User: The target is phosphoglycolate phosphatase from Cyanophyceae: MAIKVIIFDFDGTIADTYQAVVDITNGLSSEFGYKPLDEETLQLLKDLSSKDIVRKSEISLFKLSFLLRRVRKELGKQIQDLEPISGMPELLEKLKQHNYTLGIITSNAKENVMAFLQKRELEHLFDFVYSGATIFGKHRIINHVSKKYQFSKQEVMYVGDETRDIRSAQKSNVAVIAVTWGFNSNKILNQYQPDFLAEHPSDISHAVLKF

The starting minibinder is: MSEDEKLKAIVAELLELYEKDGLGAVKAAIKRITKDQDEYNELVHLFVQDYVDKFGATERKIRRMGRLFLDRPNKREDFLETFGRDRDEDDDDV

The predicted pose of the binder on its target:
């Protein structure tokens, strides 16, 4: 069954937001009462799922929700200054030229995503953007999109940089490409058994065409 | 006062209201003070997170909160996934 729809995560997949998120998180450490993350800790965190990070942290779920709100707000102040992942604009143009339907499902604020896409002149490449995935899980949004656009699950490819992207795609019975240039390491991404692993954006086109 | 400080104060008042008058009163208060479904859902989410942090919650309690606050079965299932124990992943929750 040929792929017709490609759905991307935003942070760490399309947009090079990792260092900005780290810097903002460390800048908020005093306010939220945790130790700033040094490089050694950051490398360890790349090998952990978001669930494991939350479980190992001492931050309460309530406080974490406000931290994440602040991170998104602070990220919004600088989002237009951030770059796409190197090679990603060229990939997106190529995929659109091949008539794929392209979308974004993200935990980031829709306003941040749209400001980034407009600044980088990428907005016209996407047929849809869904925000707020963290409340209801990405797999439910993937299912909704498949039903709304009348694609079978075998026609959908998900692309993300975190283990939760792999799990959400698997729960939805859609194929998944894990990208190694984002928030999670190659090591933990492989443990979650994605259908493909991409080390460069051009690998995504090869994987999609192979399906 | 920042928007987040205002939200935290509102959630604290909702917890006091819960302790005094129960979840029905909390739902009514959230409906009264929010202007649309997105604000409603956000405040429900924050209230439940603070509740779980302070008191813990059984899966049965989480399901009851979902039925009370949310009208659709798929929204209730997502609510349980967010706040309930993970049944499908290999986590050390036991």
């Amino acid at each position: 069954m040929a792929i017709k729809v490609i759905i991307f995560d935003f942070d760490g997949t399309i947009a090079d937001t990792y260092q900005a998120v780290v810097d903002i998180t460390n800048g908020l450490s005093s306010e939220f009462g945790y130790k700033p993350l040094d490089e050694e800790t950051l490398q360890l965190l790349k090998d952990l799922s978001s669930k494991d990070i939350v479980r190992k942290s001492e931050i309460s779920l309530f406080k974490l929700s406000f931290l994440l709100r602040r991170v998104r707000k602070e990220l919004g102040k600088q989002i237009q200054d951030l770059e796409p992942i190197s090679g990603m604009p060229e990939l997106l143009e190529k995929l659109k030229q091949h008539n794929y339907t392209l979308g974004i499902i993200t935990s980031n604020a829709k306003e941040n995503v749209m400001a980034f896409l407009q600044k980088r002149e990428l907005e016209h490449l996407f047929d849809f953007v869904y925000s707020g995935a963290t409340i209801f899980g990405k797999h439910r949004i993937i299912n909704h999109v498949s039903k709304k656009y009348q694609f079978s699950k075998q026609e959908v490819m998900y692309v993300g940089d975190e283990t939760r992207d792999i799990r959400s795609a698997q729960k939805s019975n859609v194929a998944v490409i894990a990208v190694t240039w984002g928030f999670n390491s190659n090591k933990i991404l492989n443990q979650y058994q994605p259908d493909f692993l991409a080390e460069h954006p051009s690998d995504i086109s090869h994987a999609v065409l192979k399906f | 006062m920042s928007e987040d400080e205002k939200l935290k104060a509102i959630v604290a008042e909702l917890l006091e209201l819960y302790e005094k008058d129960g979840l029905g009163a909390v739902k009514a208060a959230i409906k009264r003070i929010t202007k649309d479904q997105d604000e409603y859902n956000e405040l429900v989410h924050l209230f439940v997170q603070d509740y779980v942090d302070k008191f813990g919650a059984t899966e049965r309690k989480i399901r009851r909160m979902g039925r009370l606050f949310l009208d659709r079965p798929n929204k209730r299932e997502d609510f349980l996934e967010t706040f309930g124990r993970d049944r499908d992943e290999d986590d050390d929750d036991v």

Expert: All structures and binding outcomes here come from models rather than measurements.

User: What does D4E/E81I do in round one?

Expert: Binder Asp4, in helix 1, rests against target Phe66 and forms a salt bridge with Arg69, while binder Glu81, in helix 5, pairs with target Lys171. The changes are predicted to impair binding severely, leaving no reliable pose. Lengthening one acid and removing the other may disrupt both charge pairs. The starting design remains the reference, the best so far.

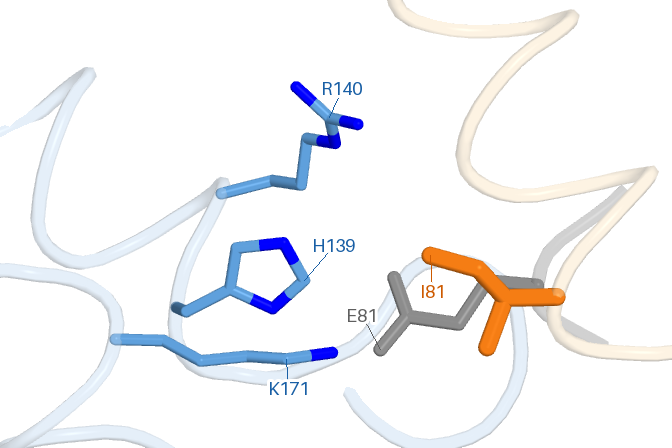
E81I overlaid on the earlier pose near target His139, Arg140 and Lys171, with the old side chain gray, the new one orange and target residues blue. Each close-up shows one of several predicted models, with close polar atoms joined by dashes; the text goes by what most predictions agree on, which may be fewer bonds.

User: What about F83M/R85V?

Expert: Neither binder residue, Phe83 in helix 5 or Arg85 in a loop, steadily touches the target. This variant is expected to be a much stronger binder and becomes the reference. Met83 now meets target Leu61 and the pose shifts, costing binder His45 its contact with target Ile135 and binder Asp53 its hydrogen bonds to the target backbone. Flexible methionine may fit better than a rigid ring, though Val85, still without a partner, could contribute by removing positive charge near a basic surface.

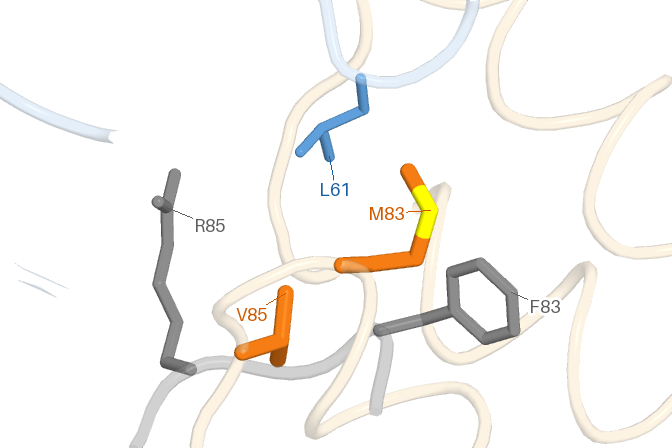
F83M/R85V with target Leu61.

User: And D53F/T82I?

Expert: Binder Asp53, in helix 3, hydrogen-bonds to target Ser60, and binder Thr82, in helix 5, grazes target Leu61 and Phe136. The pair is predicted to destabilize the complex greatly and is dropped. No dependable pose emerges, but phenylalanine cannot keep that hydrogen bond, and the added bulk may crowd the interface.

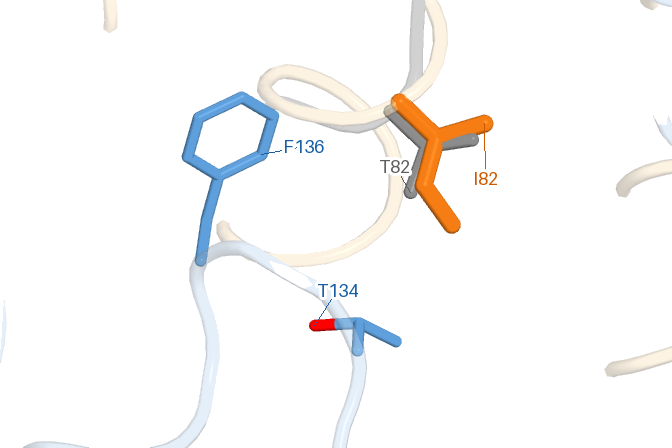
T82I laid onto the earlier pose beside target Thr134 and Phe136.

User: How does D4E/E42D fare?

Expert: Binder Asp4 and Glu42, the latter in helix 3, both pair with target Arg69, and Asp4 also touches target Phe66. These changes are expected to hurt badly, so the reference stays. The binder's placement becomes uncertain even though both charges survive, which suggests that side-chain length matters here.

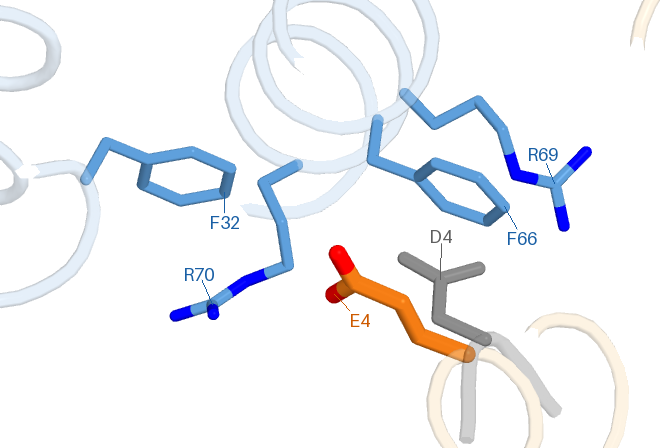
D4E on the earlier pose, with target Phe32, Phe66, Arg69 and Arg70.

User: What happens with D50A/R87Y?

Expert: Binder Asp50, in helix 3, lies against target Phe62, while the binder's loop residue Arg87 has no lasting contact. Predicted binding is essentially unchanged, and neither change is kept. Ala50 still meets Phe62, Tyr87 only brushes target Arg140, and binder Asp86 gains a salt bridge to target Lys51, with no evident net benefit.

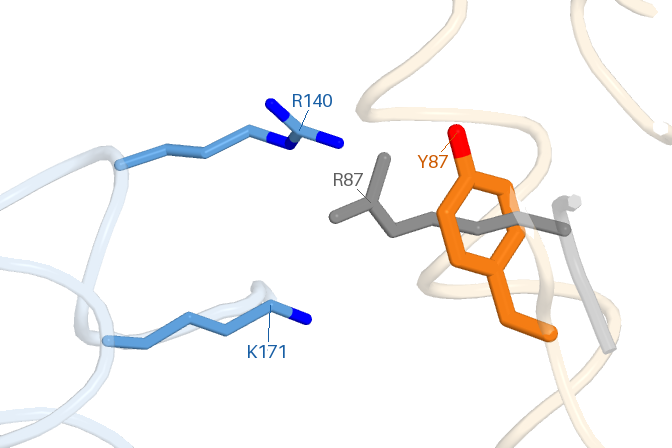
R87Y with target Arg140 and Lys171.

User: And D50A/K75D?

Expert: Binder Asp50 again starts against target Phe62, and binder Lys75, in helix 5, lacks a steady partner. This combination is predicted to improve binding and becomes the reference. Ala50 keeps its contact, while Asp75 takes over a salt bridge to target Arg140 from binder Asp78. In the binder's loop, Asp86 pairs with target Lys51 and Arg55, and the backbone of binder Gly84 hydrogen-bonds to that arginine. The previous round points toward the charge reversal as the useful part, although K75D is never tested alone.

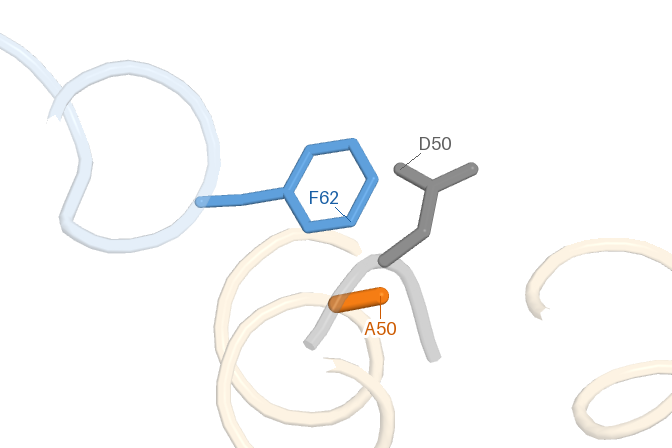
D50A with target Phe62.

User: What does D4Q/V11F do?

Expert: In the binder's helix 1, Asp4 touches target Phe66 and pairs with Arg69, and Val11 sits against target Phe62. The changes are predicted to diminish binding sharply and are discarded. Without a trustworthy pose, a lost charge pair and an oversized ring are only plausible causes.

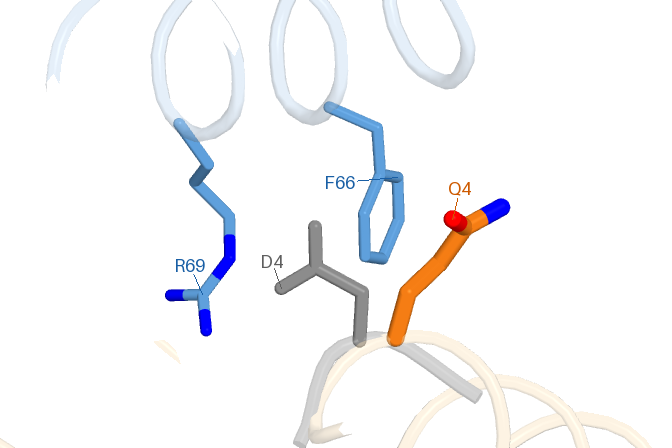
D4Q superimposed on the earlier pose near target Phe66 and Arg69.

User: How about L7R/D75P?

Expert: Binder Leu7, in helix 1, contacts target Phe66, and binder Asp75 pairs with target Arg140. This variant is expected to be a far weaker binder, with no settled pose, so the reference holds. Arginine puts charge into a hydrophobic contact, while proline removes an acid and may disturb helix 5.

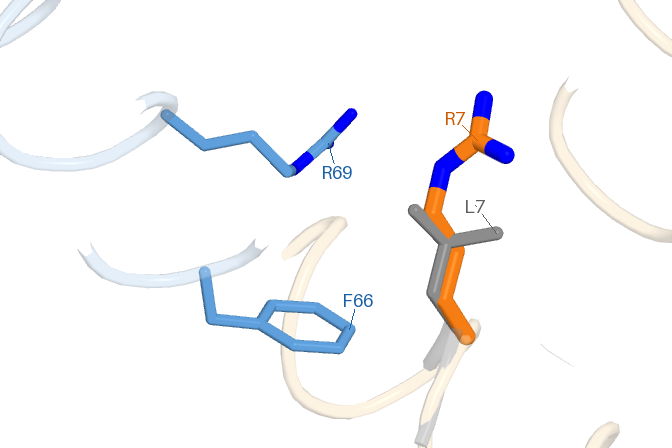
L7R on the earlier pose, beside target Phe66 and Arg69.

User: What comes of H45Y/D78L?

Expert: Binder His45 in helix 3 and Asp78 in helix 5 both lean on target Phe136, and Asp78 also pairs with target Lys171. The changes are expected to hurt greatly and are set aside. The resulting arrangement is unclear, but tyrosine may be too large, and leucine cannot form the salt bridge.

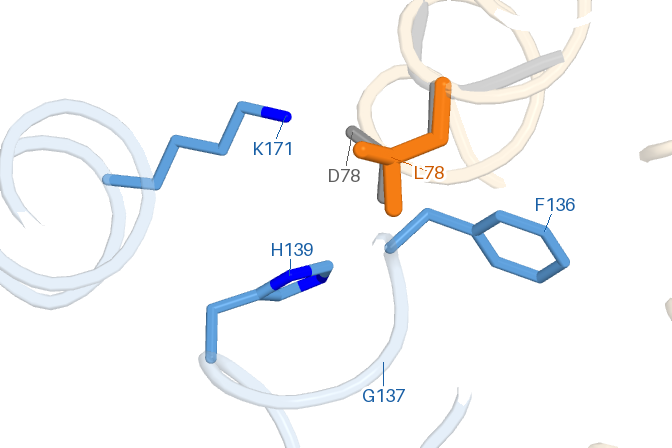
D78L overlaid on the earlier pose with target Phe136, Gly137, His139 and Lys171.

User: And L7Q/L46I?

Expert: Binder Leu7 touches target Phe66, and binder Leu46, in helix 3, spans target Phe62 and Phe66. The pair is predicted to destabilize the complex severely, leaving the reference in place. There is no convincing pose to inspect, though polar glutamine and differently branched isoleucine could each fit those rings poorly.

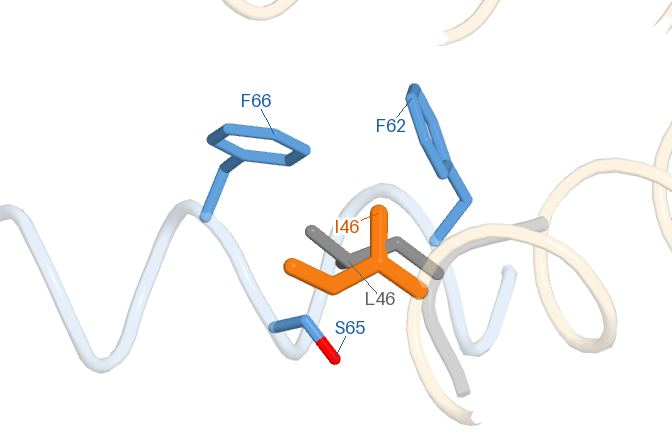
L46I on the earlier pose, near target Phe62, Ser65 and Phe66.

User: What about E3L/D53P?

Expert: Binder Glu3, in helix 1, just reaches target Arg69, and binder Asp53 hydrogen-bonds to target Ser60. These changes are predicted to impair binding heavily and are not kept. The pose is unreliable, but proline may distort helix 3 and, like phenylalanine earlier, gives up the bond to Ser60.

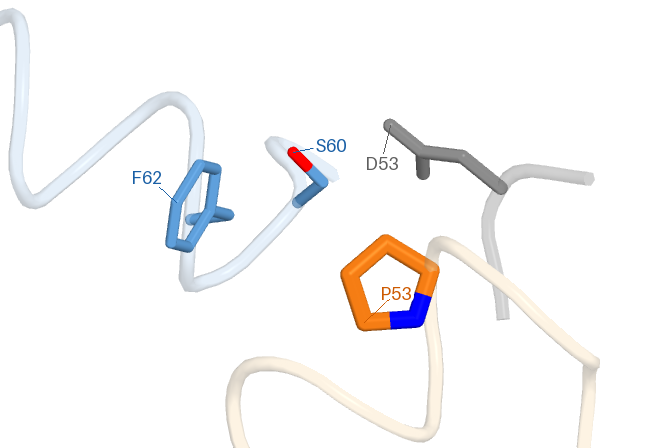
D53P with target Ser60 and Phe62.

User: How does E42W/D86W compare?

Expert: Binder Glu42 pairs with target Arg69, and binder Asp86 with target Lys51 and Arg55. The variant is expected to be a much weaker binder than the reference, which stays. It finds no clear placement, perhaps because bulky, neutral tryptophans erase salt bridges at separate sites.

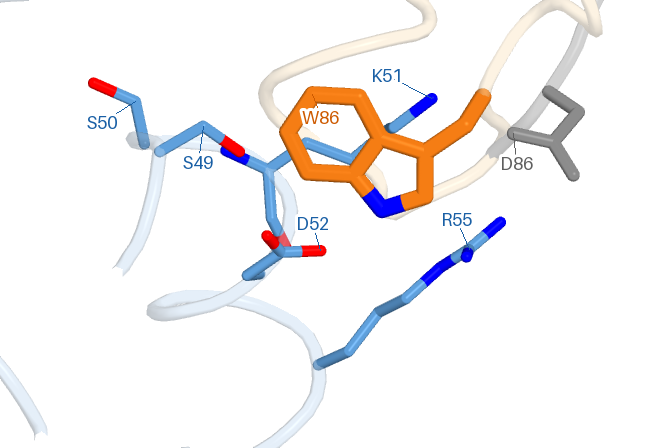
D86W laid onto the earlier pose near target Ser50, Lys51, Asp52 and Arg55.

User: And L46A/E77A?

Expert: Binder Leu46 nestles against target Phe62 and Phe66, while binder Glu77, in helix 5, pairs with target Arg167. Trimming both is predicted to diminish binding greatly, and the variant is dropped. No firm pose results, and alanine presumably replaces neither the hydrophobic bulk nor the charge.

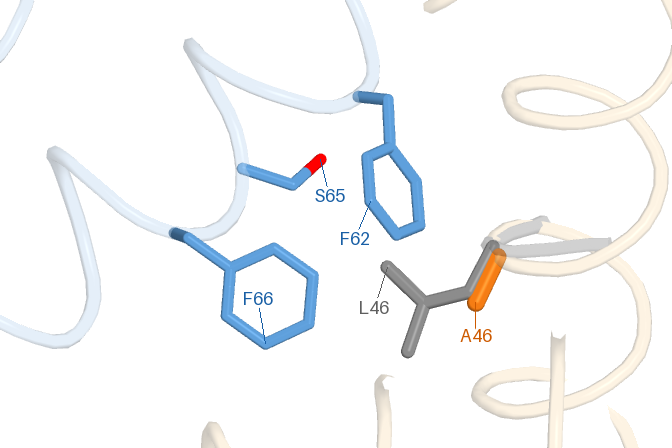
L46A on the earlier pose, with target Phe62, Ser65 and Phe66.

User: What does Q49H/N74M do?

Expert: Binder Gln49, in helix 3, touches target Leu61 and Phe62 and hydrogen-bonds to Ser65. Binder Asn74, in helix 5, lies against target His139 and Lys171. The changes are expected to hurt, so the reference stands. His49 keeps the same partners, but Met74 loses Lys171. Target Phe62 loses contact with binder Leu46 while its backbone gains a hydrogen bond to binder Asp53. The lost packing may outweigh that gain.

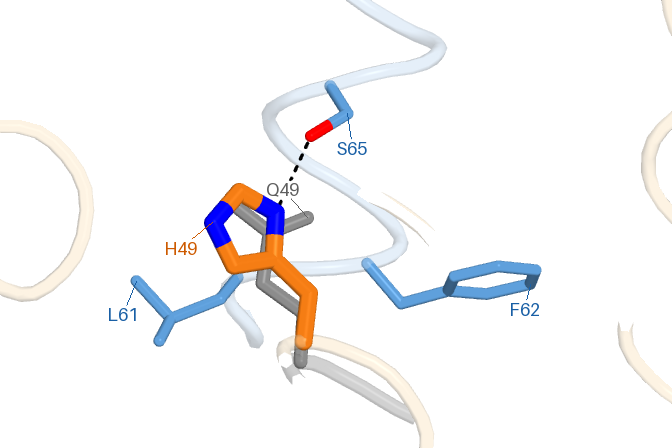
Q49H with target Leu61, Phe62 and Ser65.

User: How about R72D/E77D?

Expert: The binder's loop residue Arg72 sits near target Arg140, another positive charge, and binder Glu77 pairs with target Arg167. These changes are predicted to boost binding and enter the reference. Asp72 now pairs with Arg140, and Asp77 engages both Arg167 and target Lys171. Binder Asp75 gains a hydrogen bond to target His139, binder Asp78 bonds to the backbone of target Gly137, and binder Glu81 meets target Ser50. Turning repulsion into attraction probably helps, although the shorter acid at 77 may share the credit.

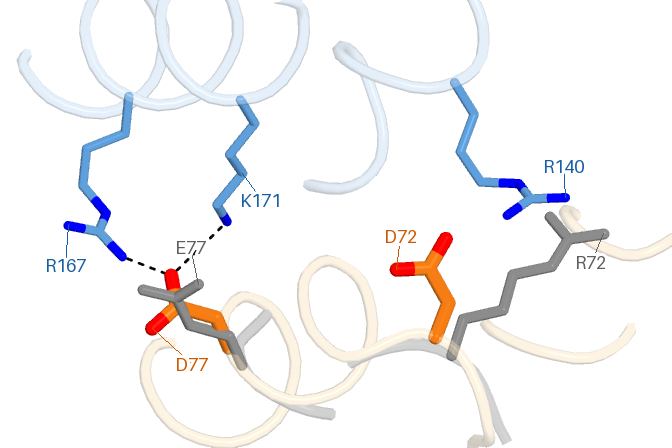
R72D/E77D with target Arg140, Arg167 and Lys171.

User: And D4A/E81D?

Expert: Binder Asp4 contacts target Phe66 and pairs with Arg69. Binder Glu81 rests against target Ser50 and Lys51 and pairs with Arg167. The changes are predicted to impair binding and are left out. Ala4 retains only Phe66, and Asp81 only its salt bridge, so the lost charge pair and shorter reach may both matter.

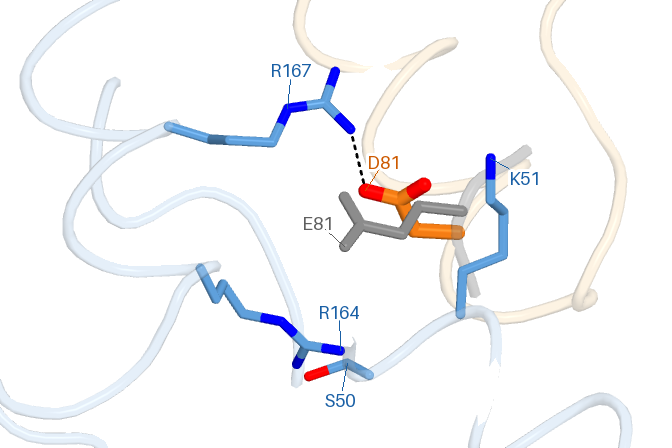
E81D with target Ser50, Lys51, Arg164 and Arg167.

User: Which design ranks highest overall?

Expert: The one carrying D50A/R72D/K75D/E77D/F83M/R85V, which has a confidently modelled interface and is expected to be a far stronger binder than the start: MSEDEKLKAIVAELLELYEKDGLGAVKAAIKRITKDQDEYNELVHLFVQAYVDKFGATERKIRRMGRLFLDDPNDRDDFLETMGVDRDEDDDDV

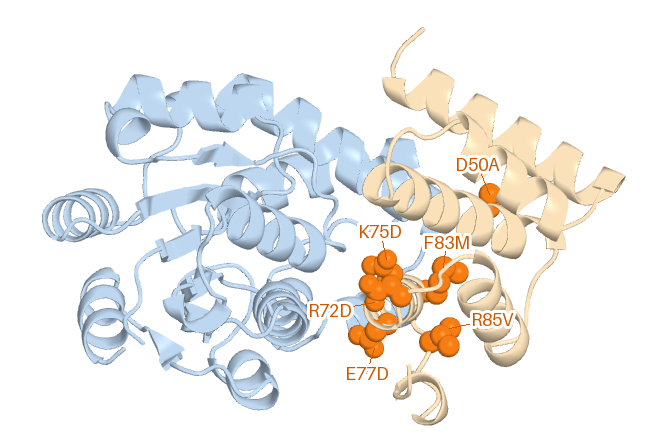
The final complex, with the target pale blue, the binder pale orange and side chains that differ from the start as orange spheres.

User: What does this target want from a binder?

Expert: The predictions favor a closely fitted hydrophobic patch supported by acids. Binder Leu7, Val11, Leu46, Ala50 and Met83 cover target Leu61, Phe62 and Phe66, while binder His45, Asp78 and Thr82 meet target Phe136. Polar binder residues Gln49 and Asp53 hydrogen-bond to target Ser65 and Ser60, respectively.

Acids are favored at binder positions 3, 4 and 42 for target Arg69; at 38, 72 and 75 for target Arg140; at 77, 78 and 81 for target Arg167 and Lys171; and at 86 for target Lys51 and Arg55. Their length appears to matter too, so aspartate and glutamate are not freely interchangeable.

Because the changes come in pairs, individual blame is uncertain. Still, the predictions argue against removing paired acids, facing target arginines with positive charge, shrinking the contact leucines or making them polar, and introducing large rings or helix prolines at established contacts.